# Fitting a minibinder to dTDP-glucose 4,6-dehydratase

The surface this binder covers on dTDP-glucose 4,6-dehydratase combines a partly hydrophobic helix face, a short strand with polar groups around it, and a loop carrying aromatic side chains. A 64-residue minibinder meets it with several strands and their neighbouring loops.

Target sequence: MTISNCSNNYGPWQFPEKLIPLITLNALEGKPLPVYGDGRNVRDWLYVEDHCEAIWTIMSRGRRGETYNIGGNSEEENIAVVHGICDILDEIRPRAGAGPRRELITFVTDRPGHDWRYAIDSSKLQSELGWAPRESFRTGLRKTILWYLENSRWVSRVRSGEYLKWIDEHYGPGGR

Starting binder sequence: MKTVRVEHPGLPDPVFIEVDEDDEQVNRLYEVEVDGERYLLFIQLNKIDGEYDPDVFLVKISNL

The predicted pose of the binder on its target:
């Protein structure tokens, strides 16, 4: 049984250097929201609980020796992701005396390289095993944002540098 | 074959994952217990510039 490529995952506990948690935390703190280029790079997104359900389904009912692709069918431009986060936070945690969080968006020079799409065809998984994501991007994003709001102690620990210092000692060329 | 060490603030101990260096993406699912609650630990490794970049999630089993 083989599980091949999947889309960009997101959800609770994701380390805050990734797009969704980074933008969420910066937007909560009123910090700039960096967006590379014009933000039109596209990714397919899959909520992590849906991914786990897919893996479970394949392990339980998949044919031996078969490969199943797992996709979210939620292709979104990076700028649309950032807009979604801003809009959800403005709804849940309105800013008194400040404008919409979209005003925090700061376009930065894009790095040379890659505007690739991971278009994952999960039709085999869907047709043979009946799996489809339960979350839309909007509903999964909202759950993810709420998780970060409700888990501020974990966020504070991760951002205090204790974990990043450990990472630098074991993976980086040098520490701070 | 290569071993990738994966750490996450929600876990007490690192996880070691054996990968085939030809793989562009590796997905692993483990059952773990954190503070008396059962979770699935989902780890995705994506190869970027010859190195595996981990993405780590914990999912409460009660949510599934």
């Amino acid at each position: 049984m083989t599980i091949s490529n999947c889309s960009n995952n997101y959800g609770p506990w994701q380390f805050p250097e990734k797009l969704i948690p980074l933008i969420t935390l910066n937007a909560l703190e009123g910090k700039p929201l960096p967006v590379y280029g014009d933000g039109r790079n596209v990714r397919d997104w899959l909520y992590v609980e849906d991914h786990c359900e897919a893996i479970w389904t394949i392990m339980s009912r998949g044919r031996r020796g078969e490969t199943y692709n797992i996709g979210g069918n939620s292709e979104e431009e990076n700028i649309a992701v950032v807009h979604g986060i801003c809009d959800i936070l403005d709804e849940i945690r309105p800013r008194a005396g400040a404008g919409p969080r979209r005003e925090l968006i700061t376009f930065v020079t894009d790095r040379p390289g890659h505007d690739w799409r991971y278009a994952i065809d999960s039709s085999k998984l869907q047709s043979e095993l009946g799996w489809a994501p339960r979350e839309s991007f909007r509903t999964g994003l909202r759950k993810t944002i709420l998780w970060y709001l409700e888990n501020s102690r974990w966020v504070s620990r991760v951002r205090s540098g204790e974990y990043l210092k450990w990472i630098d000692e074991h993976y980086g060329p040098g520490g701070r | 074959m290569k071993t990738v060490r994966v750490e996450h603030p929600g876990l007490p101990d690192p996880v070691f994952i054996e990968v085939d260096e030809d793989d562009e993406q590796v997905n692993r699912l483990y059952e773990v217990e954190v503070d008396g609650e059962r979770y699935l630990l989902f780890i995705q490794l994506n190869k970027i510039d010859g190195e595996y970049d981990p993405d780590v999630f914990l999912v409460k089993i009660s949510n599934l």

Every structure and binding outcome here comes from computation, and none from measurement. Each step compares one mutation with the baseline, the best design so far, which is initially the starting binder.

## Step 1: p.Glu7Ile

What happens when a loop glutamate becomes a nonpolar isoleucine?

Result: Predicted affinity is about the same. Glu7 forms a backbone hydrogen bond with target Tyr163 and rests against Trp166, whereas Ile7 meets target Ile167 instead. The new hydrophobic contact may offset what is lost. The baseline keeps Glu7.

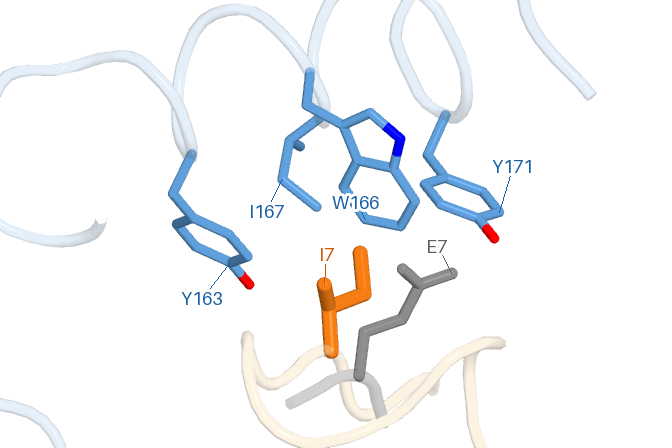
The p.Glu7Ile site, with the old side chain in gray, the new one in orange, and target Tyr163, Trp166, Ile167 and Tyr171 in blue. These views use one predicted model apiece and draw its polar contacts as dashes; some don't hold up in repeat predictions, and the text doesn't count them.

## Step 2: p.Phe57Ser

How does a small, polar serine compare with phenylalanine in strand 5?

Result: The predicted loss is large. Phe57 lies against target Asn9, Tyr10, Gly11, Gln14 and Val48, bridging strand, loop and helix. The serine variant cannot be placed reliably on the target, so its contacts are unknown. The ring probably acts as an anchor, and it stays.

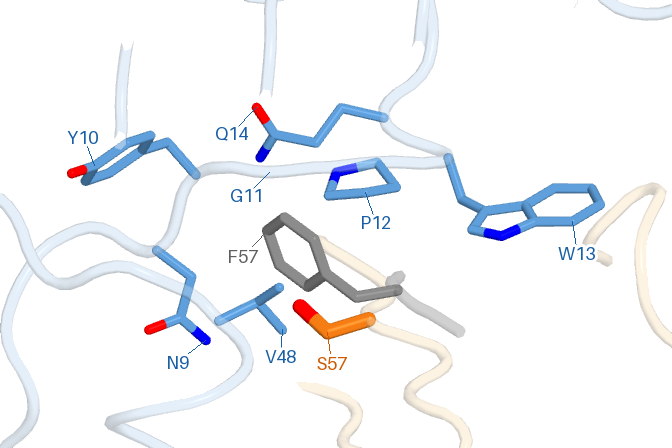
The p.Phe57Ser site, with target Asn9 through Gln14 and Val48.

## Step 3: p.Asp55Leu

What follows from exchanging a strand 5 aspartate for leucine?

Result: The mutation is predicted to impair binding. Asp55 hydrogen-bonds to target Gln14 and touches Lys18. Leucine's side chain cannot make that bond, and it meets target Asn5 as the binder moves. Binder Gln25 and Gln44 find new hydrogen bonds, but Glu7 and His8 lose theirs to target Tyr163 and Trp13. The exchange appears unfavorable, and Asp55 is retained.

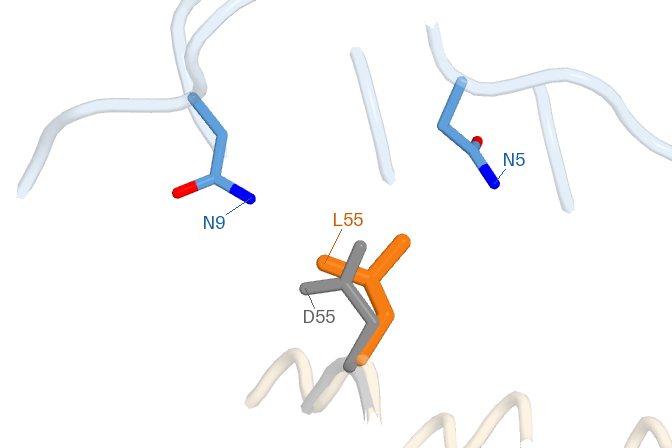
The p.Asp55Leu site near target Asn5 and Asn9, with the old binder superimposed on the new pose.

## Step 4: p.Leu29Val

Does shortening a strand 3 leucine to valine matter?

Result: The predicted effect is neutral. Both side chains reach target Ile55, which suggests that a smaller aliphatic group is enough here. Binder Glu7 loses contact with target Trp166 at no evident cost. The baseline is unchanged.

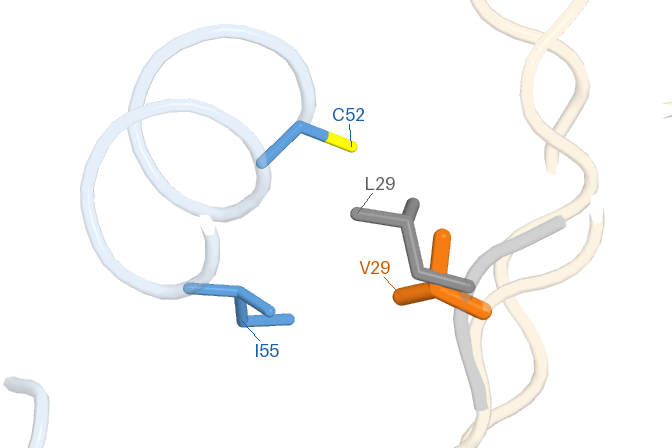
The p.Leu29Val site beside target Cys52 and Ile55.

## Step 5: p.Leu58Ile

What if a strand 5 leucine gives way to its isomer, isoleucine?

Result: Predicted affinity is lower. Either residue touches target Trp13. Binder Glu7 parts from target Trp166, but that also happens in the neutral step 4, so the contacts leave this loss unexplained. Branching nearer the backbone might fit the tryptophan less well. Leu58 stays.

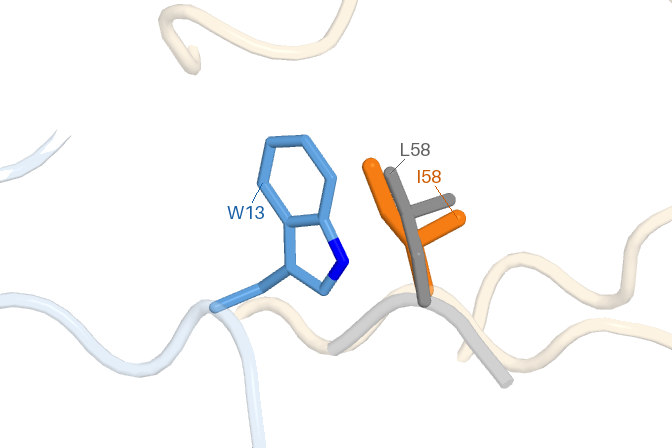
The p.Leu58Ile site with target Trp13.

## Step 6: p.Leu41Phe

How does the design respond to an aromatic ring at position 41 in strand 4?

Result: The variant scores about level with the baseline. Neither leucine nor phenylalanine makes a lasting contact with the target, which probably explains why the extra bulk matters little. The mutation is not carried forward.

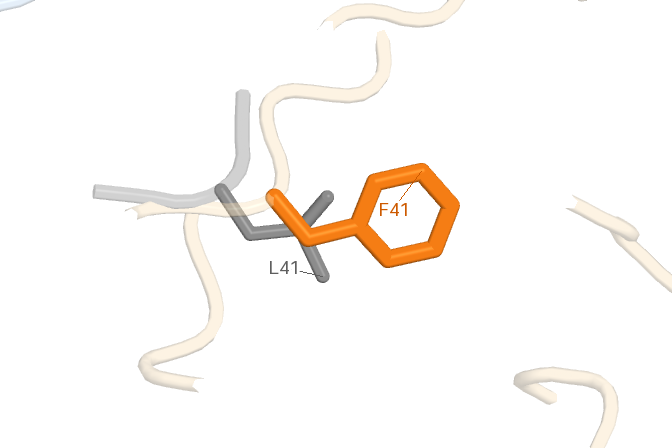
The p.Leu41Phe site, with no target residue near enough to be drawn.

## Step 7: p.Phe57Ile

What does isoleucine, hydrophobic but without a ring, do at position 57?

Result: The predicted effect is negative. Ile57 keeps target Asn9 and Val48 and adds His51, but gives up Tyr10, Gly11 and Gln14. The binder settles differently, bringing its Leu40 to target Trp56 while its His8 separates from target Trp13. Together with the serine variant, this suggests that the site needs the ring's breadth as well as its hydrophobicity. Phe57 remains.

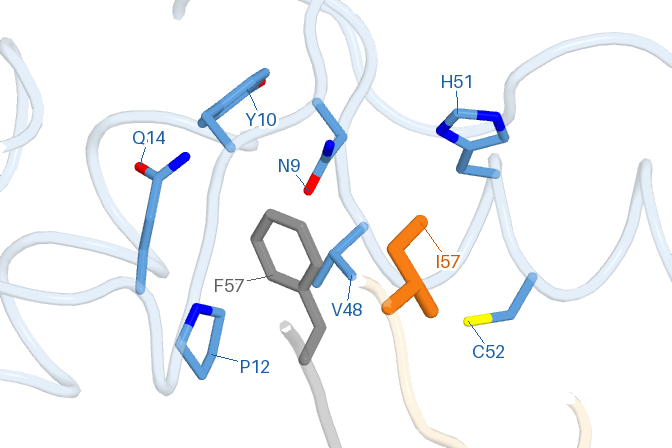
The p.Phe57Ile site among target residues including Asn9, Tyr10, Gln14, Val48 and His51.

## Step 8: p.Arg5Tyr

What comes of replacing a strand 1 arginine with tyrosine?

Result: Predicted binding hardly changes. Arg5 lies along target Trp166 and His170 and makes a backbone hydrogen bond to Tyr171, while Tyr5 only grazes target Trp166. The arginine's contacts therefore seem to contribute little. The baseline keeps Arg5.

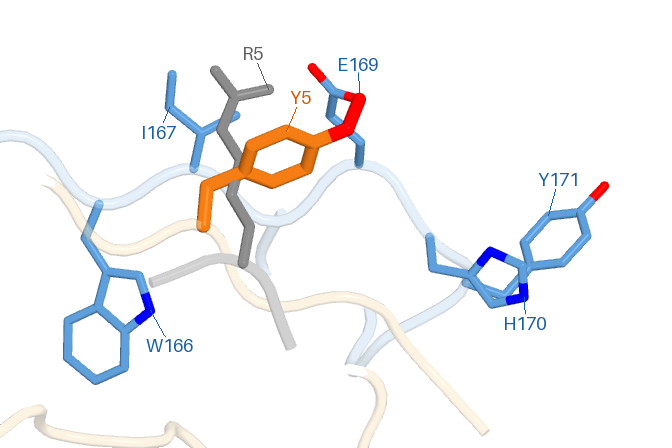
The p.Arg5Tyr site with target Trp166, Ile167, Glu169, His170 and Tyr171.

## Step 9: p.Val59Ile

What is the effect of adding one carbon to the valine at position 59 in strand 5?

Result: This variant scores below the baseline. Val59 sits against target Val48, Glu49 and Cys52, and isoleucine loses the Glu49 contact. The binder also repositions, so its Pro9 leaves target Phe15 and its Pro12 replaces Glu7 against target Trp166. Space along the helix may be too tight for the longer side chain. Val59 is kept.

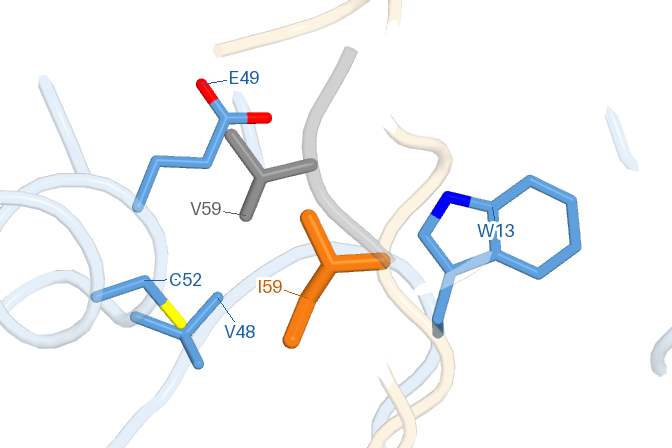
The p.Val59Ile site with target Trp13, Val48, Glu49 and Cys52.

## Step 10: p.Phe42Leu

How does leucine fare in place of the strand 4 phenylalanine?

Result: The mutation is predicted to improve binding. Both residues contact target Val48 and His51, but leucine trades Ile55 for Cys52. Binder Asn27 now reaches target His51, and binder Gln44 hydrogen-bonds to the backbone of target Ser7, although Glu7 loses target Trp166. The smaller side chain may let the sheet sit more snugly on the helix. Leu42 enters the baseline.

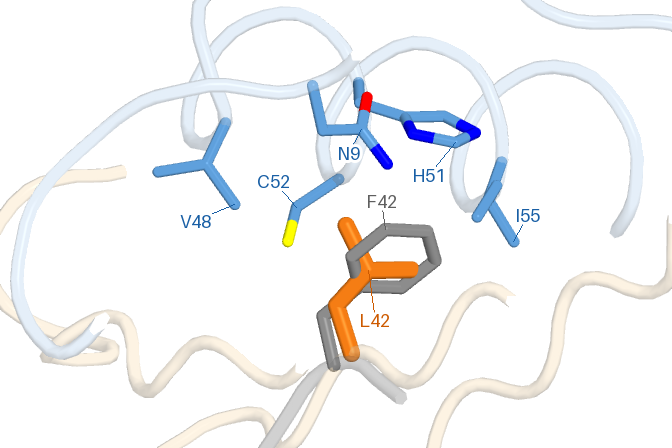
The p.Phe42Leu site with target Asn9, Val48, His51, Cys52 and Ile55.

## Step 11: p.Leu64Ile

Does it matter whether the binder ends in leucine or isoleucine?

Result: There is no clear predicted gain or loss. Leu64 touches target Glu49, Cys52 and Glu53, and isoleucine retains only the glutamates. A chain end may have enough freedom to accommodate either shape. Leu64 stays.

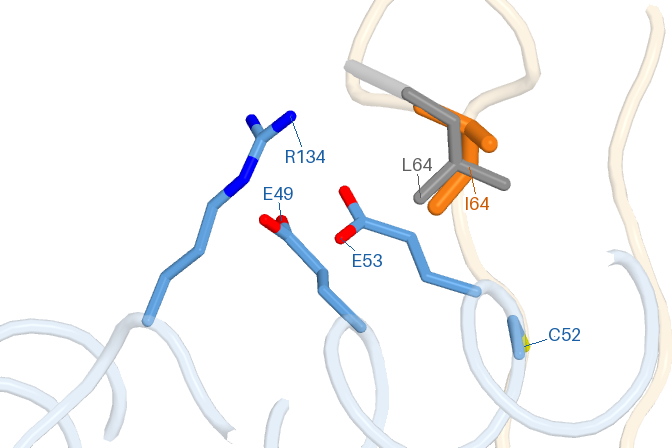
The p.Leu64Ile site with target Glu49, Cys52, Glu53 and Arg134.

## Step 12: p.Asp55Thr

What about threonine, polar but uncharged, at position 55?

Result: Predicted affinity is much lower. Threonine still touches target Gln14 but lacks aspartate's hydrogen bond to it and its contact with Lys18. Binder Pro54 also loses a backbone hydrogen bond to target Lys18, and new ones from binder Pro12 and Asp13 to target Tyr171 apparently fail to compensate. Both replacements at position 55 remove the charge and the Gln14 bond, pointing to a need for the carboxylate. Asp55 remains.

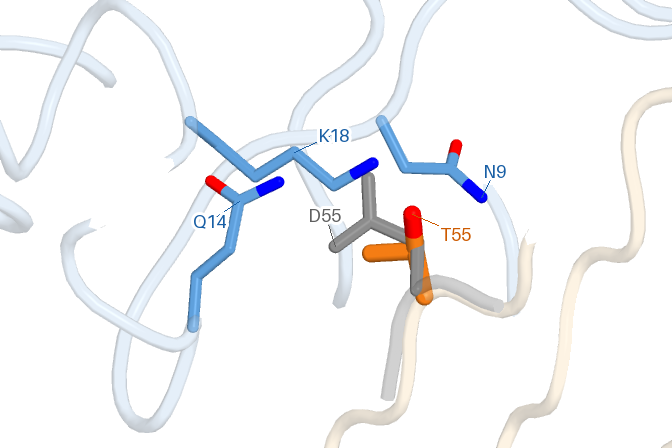
The p.Asp55Thr site with target Asn9, Gln14 and Lys18.

## Step 13: p.Leu29Phe

What happens when position 29 in strand 3 grows into a phenylalanine?

Result: The outcome is a predicted loss. The ring keeps leucine's contact with target Ile55 and extends to His51, while binder Asn27 loses its own contact with that histidine. Since valine was tolerated on the earlier baseline, crowding is a plausible cause. Leu29 is retained.

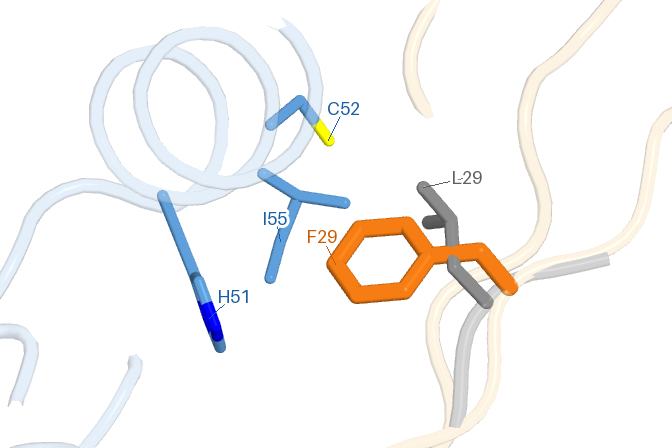
The p.Leu29Phe site with target His51, Cys52 and Ile55.

## Step 14: p.Val56Pro

How does a proline at position 56 in strand 5 compare with valine?

Result: The predicted effect is positive. Valine only brushes target Trp13 and Gln14, and proline adds a similarly light touch on Phe15. Binder Asn27, Gln44 and Leu64 gain contacts with target Cys6, Asn9 and Trp56, respectively, while binder Pro54 loses its backbone bond to target Lys18. Proline restricts the backbone and may hold it in a shape that suits the wider interface. Pro56 joins the baseline.

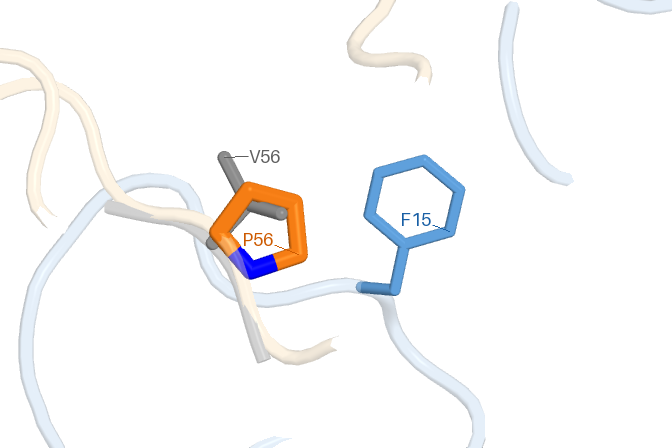
The p.Val56Pro site with target Phe15.

## Step 15: p.Gly10Ala

What does adding a methyl group to a loop glycine do?

Result: Predicted affinity is higher. Gly10 makes only glancing contact with target Trp13 and Trp154. Alanine rests against Trp13, and binder His8 gains contact with Trp154. The methyl may fill a small gap and steady the loop. Binder Asp55 fits less closely against target Gln14 and Lys18 but keeps its Gln14 hydrogen bond. Ala10 is carried forward.

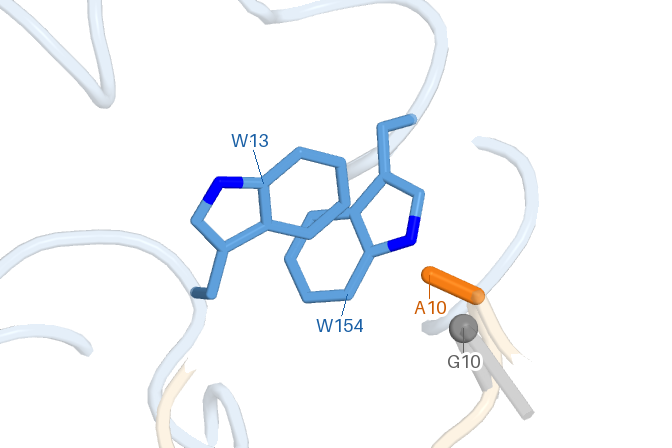
The p.Gly10Ala site with target Trp13 and Trp154.

## Step 16: p.Asp23Leu

What if the loop aspartate at position 23 becomes leucine?

Result: Predicted affinity is essentially unchanged. Neither residue engages the target consistently, so the added hydrophobic surface seems to have no partner. The baseline keeps Asp23.

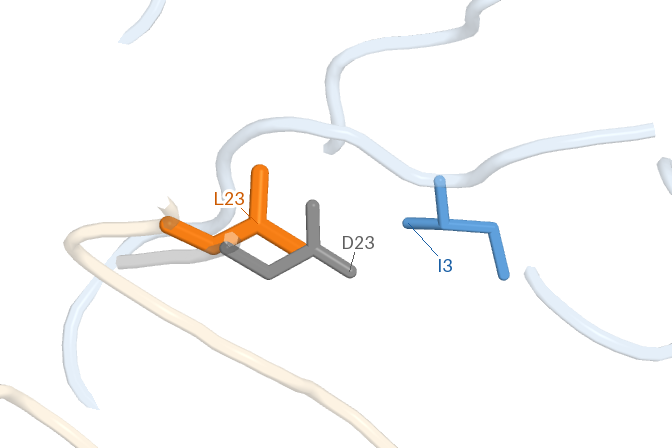
The p.Asp23Leu site with target Ile3.

## The final design

The best design of the series combines p.Gly10Ala, p.Phe42Leu and p.Val56Pro. It scores far above the starting binder, and its interface is predicted with confidence.

Final binder sequence: MKTVRVEHPALPDPVFIEVDEDDEQVNRLYEVEVDGERYLLLIQLNKIDGEYDPDPFLVKISNL

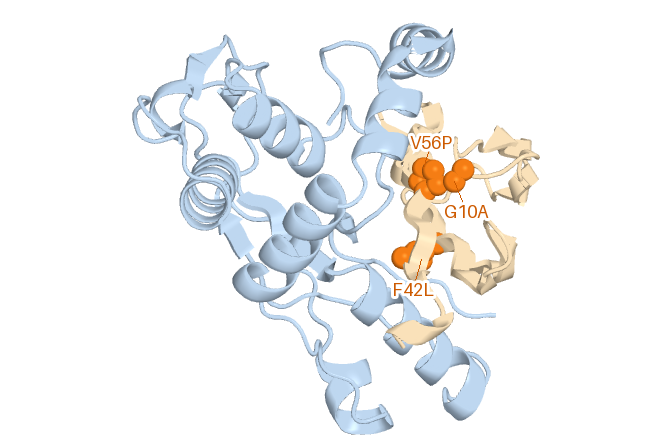
The whole final complex, with the target in pale blue, the binder in pale orange, and the side chains that differ from the start as orange spheres.

## What this target wants from a binder

At the centre, the predictions favor a broad aromatic ring at binder position 57, spanning target Asn9 to Gly11, Gln14 and Val48, and an aspartate at 55 that hydrogen-bonds to target Gln14. The modelled interface also includes a salt bridge from binder Asp53 to target Lys18 and hydrogen bonds from binder His8, Gln25, Gln44 and Asn63, though no step tests these residues.

Along the target helix from Val48 to Ile55, the predictions favor modest aliphatic side chains on the binder: leucine at 42, valine at 59, and leucine or valine at 29. Around target Trp13 and Phe15, they favor binder Ala10, Pro56 and Leu58.

The changes to avoid, on this computed evidence, are removing the ring at 57 or the carboxylate at 55, placing phenylalanine at 29 or 42, and using isoleucine at 58 or 59, conservative as that looks. Binder positions 5, 7, 23, 41 and 64 each tolerate the one replacement tried, with no predicted benefit.